# A Minibinder Against a Jacalin-Type Lectin Domain

The target, from a jacalin-type lectin domain-containing protein of Rhizophagus: MIFIGLTQSVSLNKRQGYEICYADFANGVDGSFQFADSEGPFKLKKRSIRHRVYGQFTRGFEKDTNIKNYEFFIITKKGRKVDFTKDFKENVKIFPSGGTTPFQNDYKNDDHSVNNIIGGKFFVKHKGKKLASSLIKRI

The starting binder, 82 residues long: MRRAIRRRLRQFERRLGRALRRGDPIAFRAISDAAAILLRILEFDIRNRGASPRSRRRLRHLQDRFDRIDRRFERRIERAAA

Modelled complex:
Amino acid sequence: MIFIGLTQSVSLNKRQGYEICYADFANGVDGSFQFADSEGPFKLKKRSIRHRVYGQFTRGFEKDTNIKNYEFFIITKKGRKVDFTKDFKENVKIFPSGGTTPFQNDYKNDDHSVNNIIGGKFFVKHKGKKLASSLIKRI
Amino acid sequence: MRRAIRRRLRQFERRLGRALRRGDPIAFRAISDAAAILLRILEFDIRNRGASPRSRRRLRHLQDRFDRIDRRFERRIERAAA
């Protein structure tokens, strides 16, 4: 009985769909980021949509390998800031070659949803100055 | 959605080819990992939202293509280290 109800709930959430958008960087820094709203194979007991991000910069950080001097955030179409800086500082290292280790995180807050961020811009700042930006596109 | 994912995977395949020719292991790994994530999403969608024989065949073809590209890269790394 309970498993039947859970199966129906999962089916309804899949009908809300996978939403995917991305940001490709090719000026100032190189890298690619994908953002996906999905219930992945590791969903928790409580049903919820996960706002997943995965990406990596492959060059552009050669001049300063201290991640603490960088900011990473999205400005949405409505002008709202969705900030990833703390998570980058905690989880990402910059190689001397100028690329980084991967960034991966799951967010529950709808501020991170594909619907909220699509059409916005993903910014990288270095010591308060814009290093790069990329338009967030529907896949 | 599936068509859009396949289109992006083709973009990644081209970028993997460029990274392989340049001998750029950081770019190759980053793009390969990104492609693997999209392949998992496509697989999950096919399993849970109604598969067709065509969809399953396309997924297998894409998985095989990326596996071959990964093996080419591994061979290149081995030769460079020798």

The site lies mostly on the target's strands, where I20, Y22 and Y54 offer nonpolar surface among the polar D24, S32, Q34, Q56 and T58. Loop residues such as Y18 and I139 border it, as do K14 and R15 in a helix. The arginine-rich binder meets this surface with two helices: the first lies against Y22, D24 and I139, and the second runs from T58 past Y54 to Y18.

All structures and binding outcomes here are computed predictions, not measurements. Each mutant is made from, and compared with, the working design, meaning the best so far.

## 1. D45K

The binder's D45, in helix 2, makes no steady contact with the target. The D45K mutant is predicted to bind far more weakly than the starting design.

The model cannot place it confidently. Charge is a plausible cause: the swap removes an acid and adds a base to an already cationic binder, near the target's R15.

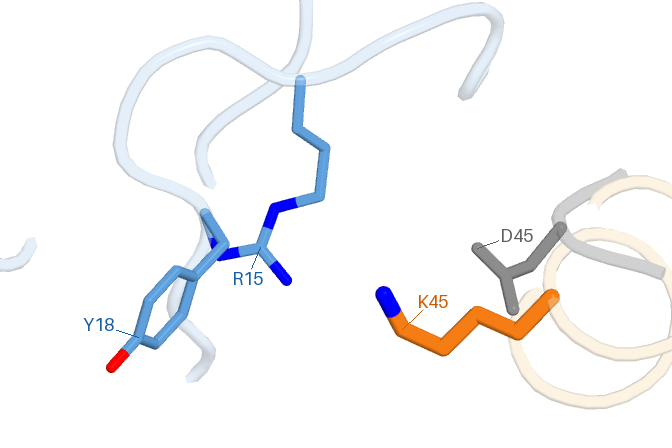
D45K near the target's R15 and Y18, with the old side chain gray, the new one orange and target residues blue. The close-ups each come from a single predicted structure, whose polar contacts are dashed; the discussion ignores those that don't recur across predictions.

## 2. A27L

The binder's A27, early in helix 2, rests against the target's T58. With leucine there, affinity will probably decrease.

No reliable pose emerges. Alanine lets a helix approach a surface closely, and a larger side chain may hold it away.

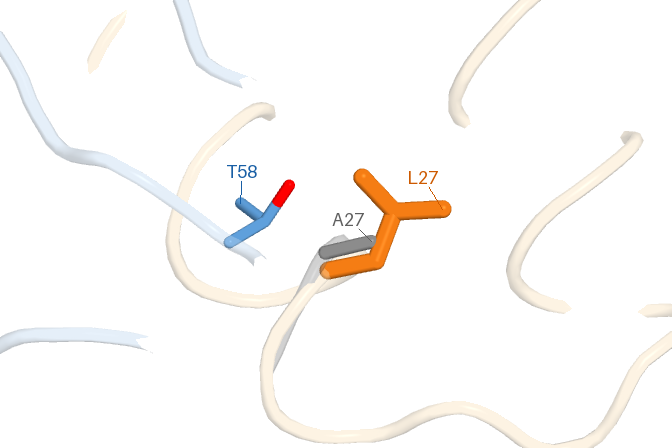
A27L beside the target's T58.

## 3. R8F

In helix 1, the binder's R8 packs against the target's Y22 and I139 and forms a salt bridge with D24. With R8F installed, the design is expected to be a much poorer binder.

Its placement is uncertain. Arginine supplies both an aliphatic stem for packing and a charged tip; phenylalanine can pack, but presumably leaves D24 short of a partner.

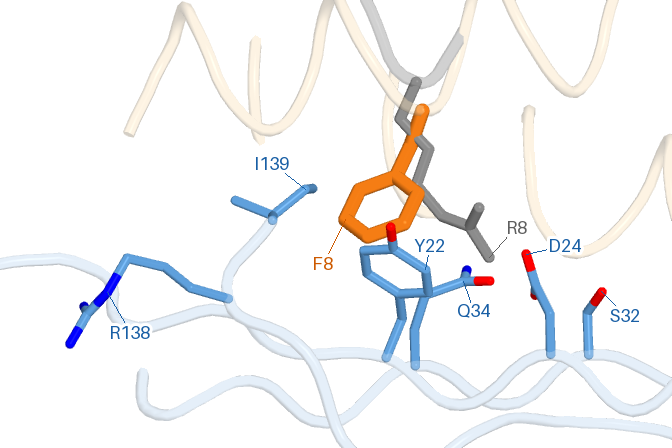
R8F, laid onto the earlier pose, with the target's Y22, D24 and I139.

## 4. M1R, R8L, I41V and R49K

The binder's N-terminal M1 touches the target's Y18, and R8 engages Y22, D24 and I139. In helix 2, I41 lies on Y18 and I20, and R49 on K14. Calculations indicate that these four swaps strongly disfavor complex formation.

No dependable pose results. Losing the R8 salt bridge is a reasonable suspect, given mutant 3, but the effects cannot be separated.

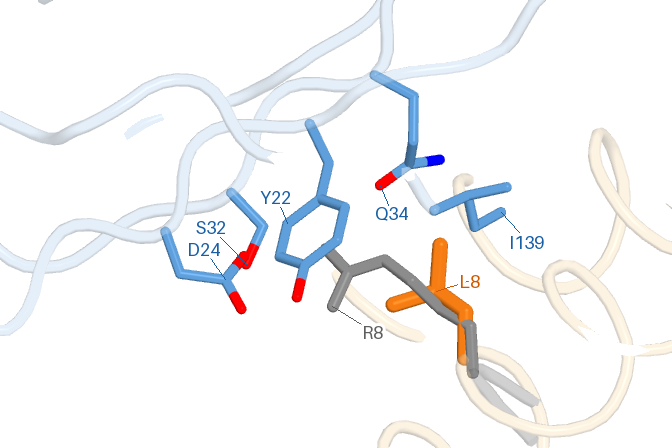
R8L, laid onto the earlier pose, with the target's Y22, D24 and I139.

## 5. D33L and R49V

Both positions are in the binder's helix 2, where D33 grazes the target's Y54 and R49 leans on K14. This mutant's predicted binding falls far short of the working design's.

The model finds no convincing arrangement. Both swaps replace charged residues with hydrophobic ones, which may suit these polar surroundings poorly, though either could be responsible.

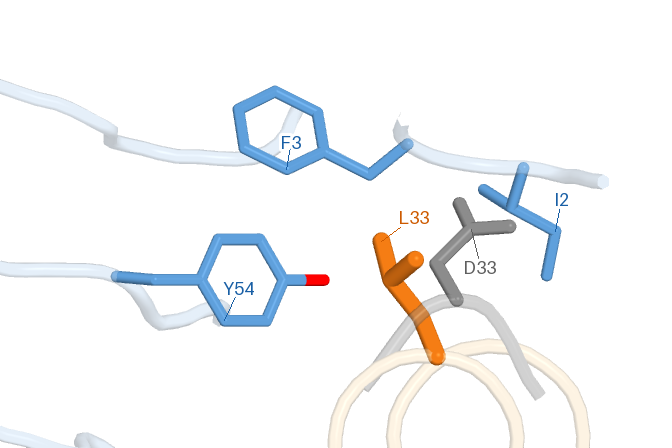
D33L with the target's I2, F3 and Y54.

## 6. L38A

The binder's L38, midway along helix 2, only brushes the target's Q34 and I139. If it becomes alanine, affinity will probably drop sharply.

The complex is no longer confidently modelled. Such light contacts hardly explain the loss; leucine may also fill space between the binder's helices and steady them.

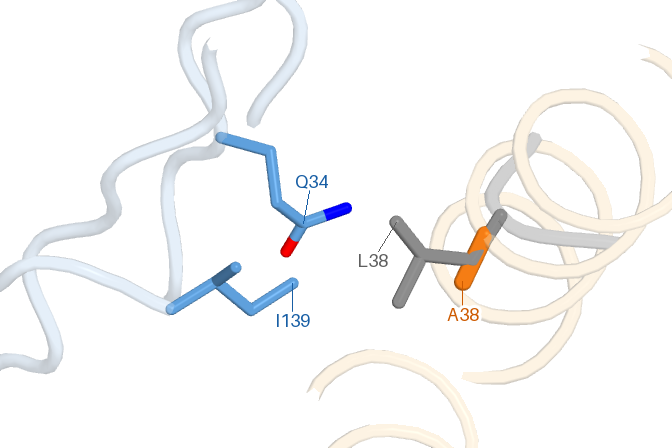
L38A, laid onto the earlier pose, with the target's Q34 and I139.

## 7. L38M

The same leucine, at the fringe of the target's Q34 and I139, now becomes methionine. With L38M installed, the design is predicted to be an inferior binder, though the loss is smaller than with alanine.

M38 packs against I139, and the binder's R8 gains a hydrogen bond to the target's S32. These gains do not account for the outcome. Perhaps flexible methionine replaces leucine's bulk without reproducing its shape.

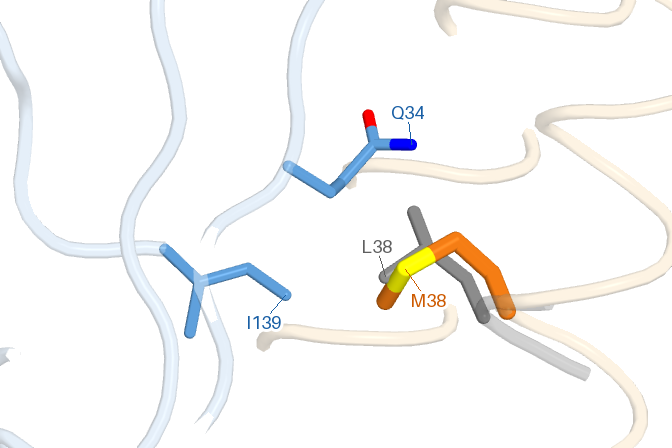
L38M with the target's Q34 and I139.

## 8. L38V

Valine is next to replace the binder's L38 beside the target's Q34 and I139. Calculations indicate that the swap disfavors complex formation.

The pose is uncertain. Valine is shorter than leucine and, being β-branched, less suited to a helix. Together, these three mutants suggest that both size and shape matter here, and the leucine stays.

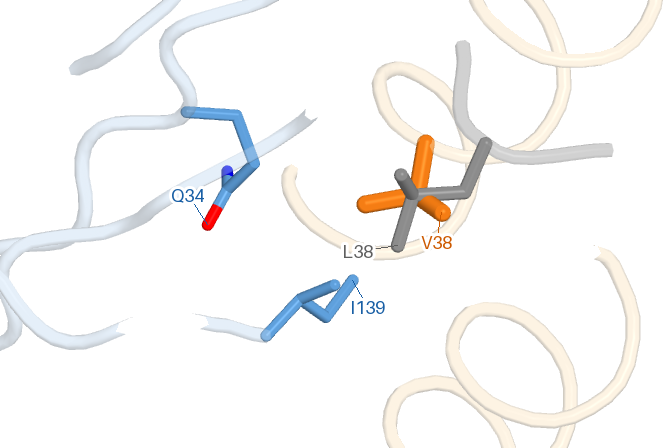
L38V with the target's Q34 and I139.

## 9. I26L

Near the start of helix 2, the binder's I26 packs against the target's T58. The I26L mutant's predicted binding far surpasses that of the working design.

L26 keeps T58 and also reaches F95 and G99 in a target loop. Leucine branches one carbon farther from the backbone than isoleucine, which apparently lets it settle into this patch. I26L is carried forward.

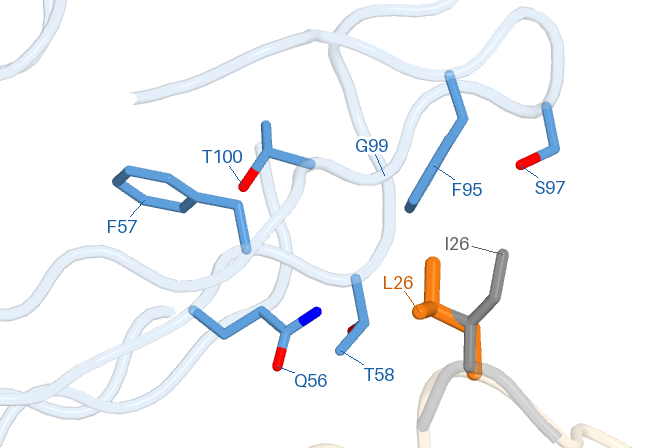
I26L with the target's T58, F95 and G99.

## 10. D33N and A34S

In the working design's helix 2, D33 packs on the target's Y54, while the binder's A34 makes a backbone hydrogen bond to the target's Q34. With both swaps, affinity will probably increase.

N33 keeps the packing and adds a hydrogen bond to Y54, and S34 preserves the backbone bond. A neutral amide may sit against tyrosine more comfortably than a carboxylate, which is costly to strip of water. Neither swap is tested alone, and both are kept.

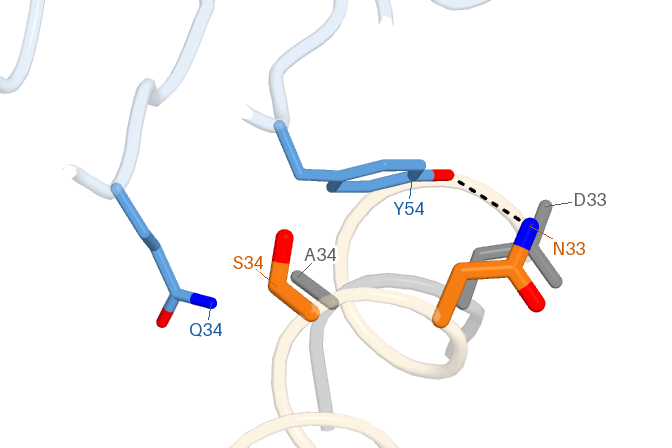
D33N and A34S with the target's Q34 and Y54.

## 11. L26R and S34A

The binder's L26 sits against the target's T58, F95 and G99, and S34 holds the backbone bond to Q34. With arginine at 26 and alanine restored at 34, the design is expected to be a far weaker binder.

R26 retains F95 and hydrogen-bonds to the target's S97, but gives up T58 and G99. A34 scarcely reaches Q34, and N33 loses its bond to Y54. In helix 1, R7 gains a hydrogen bond to the target's I139 backbone, and R8 one to Q34. The new polar contacts seem not to repay what helix 2 loses.

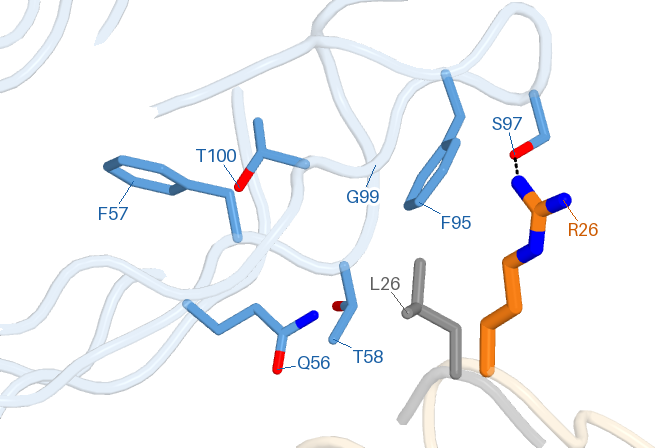
L26R with the target's T58, F95, S97 and G99.

## 12. I5M, R40D, D45P and R49N

The binder's I5, in helix 1, packs on the target's I20. In helix 2, R40 and D45 have no lasting target contact, and R49 now lies against G17. Calculations indicate that this combination strongly disfavors complex formation.

The binder shifts on the target. M5 only skims I20 and I139, D40 and N49 make no steady contact, and L38 leaves Q34, although P45 meets Y18 and F44 gains E39. Proline cannot donate a backbone hydrogen bond and may distort helix 2, but its role is not isolated.

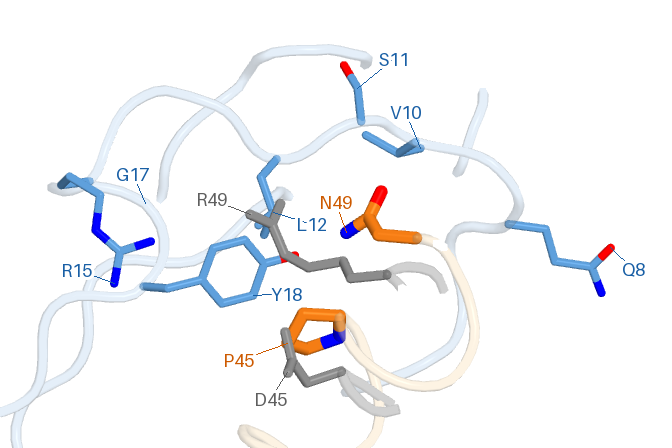
D45P and R49N near the target's R15, G17 and Y18.

## 13. R8F, I37Q, I41F and F44I

Besides R8 and its salt bridge to the target's D24, these swaps alter one face of the binder's helix 2: I37 on Y54, I41 on Y18 and I20, and F44 on Y18. The mutant is predicted to bind much less well than the working design.

It has no trustworthy pose. R8F alone was already damaging, so little can be inferred about the other swaps.

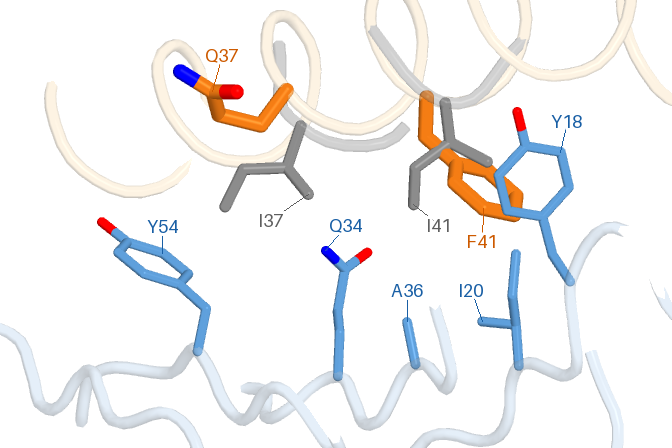
I37Q and I41F, laid onto the earlier pose, with the target's Y18, I20 and Y54.

## 14. R15K, A27R, L38N and G50N

The binder's R15, in helix 1, forms a salt bridge with the target's D24 and a hydrogen bond with S32. A27 packs on T58, L38 now packs on Q34, and G50, in a binder loop, has no steady partner. After all four swaps, affinity will probably fall steeply.

The model cannot settle on a pose. Enlarging A27 and replacing L38 were each unfavorable before, so either may contribute.

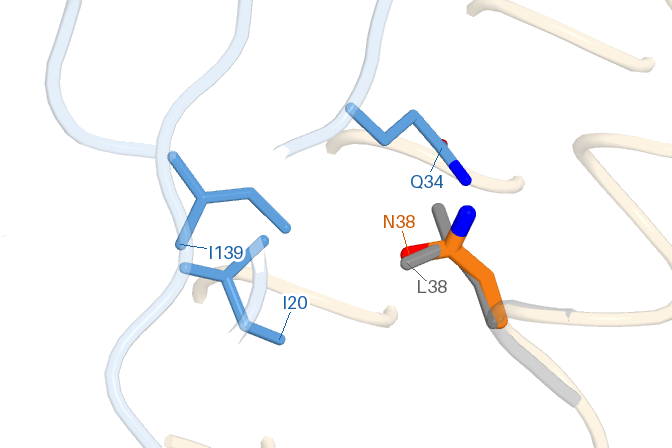
L38N, laid onto the earlier pose, with the target's I20, Q34 and I139.

## 15. R15W, I37F, F44G and R49N

The binder's R15 engages the target's D24 and S32, while along helix 2, I37 rests on Y54, F44 on Y18 and R49 on G17. With these swaps installed, the design is predicted to be a superior binder.

F37 spreads across the target's Q34, A36, R52, V53 and Y54. The other new residues barely reach the target: W15 near D24 and S32, G44 near Y18, and N49 near K14, R15 and Y18. The binder's R8 adds hydrogen bonds to S32 and Q34, and L38 gains I20, while A27 leaves T58 and S34 loses its backbone bond.

A broad ring lying across the strands is a likely source of the gain, with R8 perhaps compensating for the lost arginine. No mutant separates these effects, and all four swaps are carried forward.

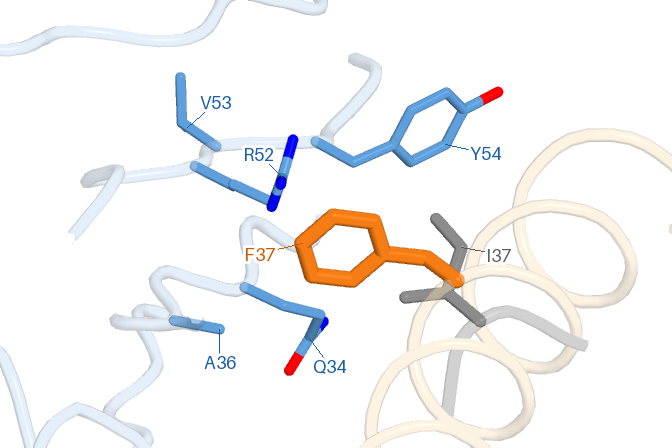
I37F with the target's Q34, A36, R52, V53 and Y54.

## 16. R8Q and I41V

The binder's R8 now combines packing on the target's Y22 and I139, the D24 salt bridge, and hydrogen bonds to S32 and Q34. I41 lies on I20 and A36. Calculations indicate that the two swaps strongly disfavor complex formation.

No confident placement remains. Glutamine can hydrogen-bond but lacks arginine's charge and reach, and valine offers less packing surface; either change may matter.

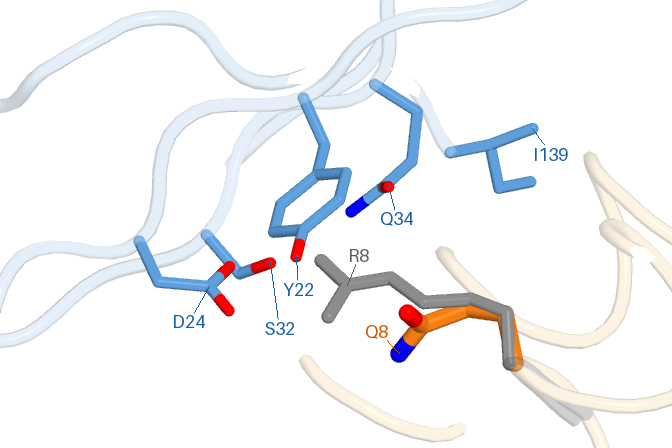
R8Q, laid onto the earlier pose, with the target's Y22, D24, S32 and Q34.

## 17. R8I

Here the binder's R8 alone is replaced, amid the target's Y22, D24, S32, Q34 and I139. The R8I mutant's predicted binding lags far behind the working design's.

Its pose is unresolved. Isoleucine offers neither a salt bridge nor side-chain hydrogen bonds, and like every replacement tried here, it removes the positive charge that probably anchors helix 1.

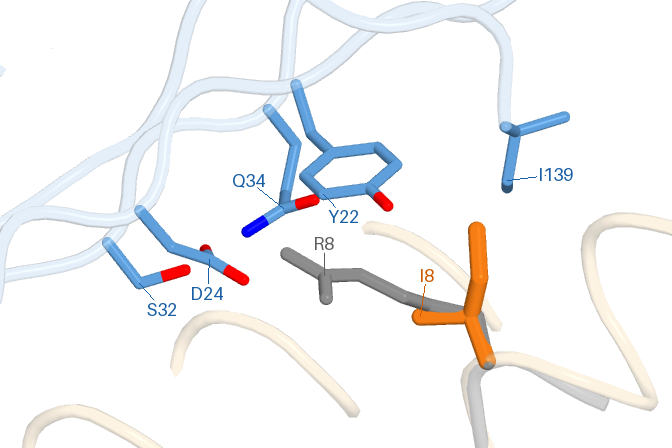
R8I, laid onto the earlier pose, with the target's Y22, D24, S32, Q34 and I139.

## What the target asks of a binder

The best design is mutant 15: MRRAIRRRLRQFERWLGRALRRGDPLAFRAISNSAAFLLRILEGDIRNNGASPRSRRRLRHLQDRFDRIDRRFERRIERAAA

It carries R15W, I26L, D33N, A34S, I37F, F44G and R49N. Its interface is confidently modelled, and its predicted binding is far better than that of the starting design.

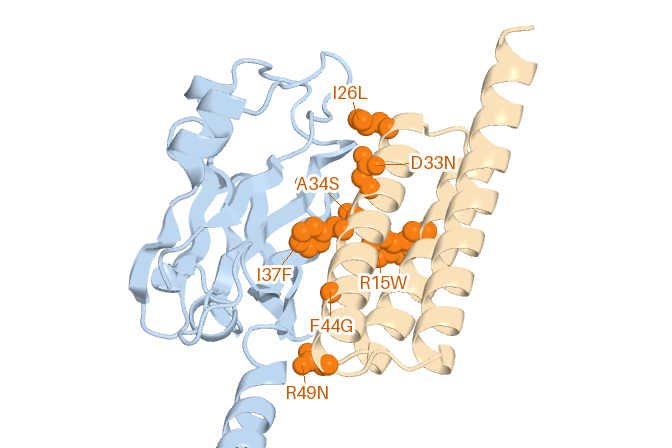
The final complex, with the target pale blue, the binder pale orange and side chains that differ from the start as orange spheres.

On helix 1, the predictions favor arginine at position 8, pairing with the target's D24 and hydrogen-bonding to S32 and Q34 while packing on Y22 and I139. The binder's M1, A4 and I5 add nonpolar contact around the target's Y18, I20 and I139.

On helix 2, they favor leucine at 26 for the target's T58, F95 and G99, and leucine at 38 beside I20 and Q34. Asparagine at 33 against Y54 and phenylalanine at 37 across the strands also appear favorable, though each arrives with other swaps. The binder's A30 on Q56, I41 on I20 and A36, D45 on Y18, and N48 hydrogen-bonded to Y18 and E39 complete the interface.

The predictions argue against removing the charge at 8, enlarging A27, replacing L38 or making position 45 a lysine. They also caution against trading snug packing for scattered hydrogen bonds, or assuming that a residue with little target contact is free to change.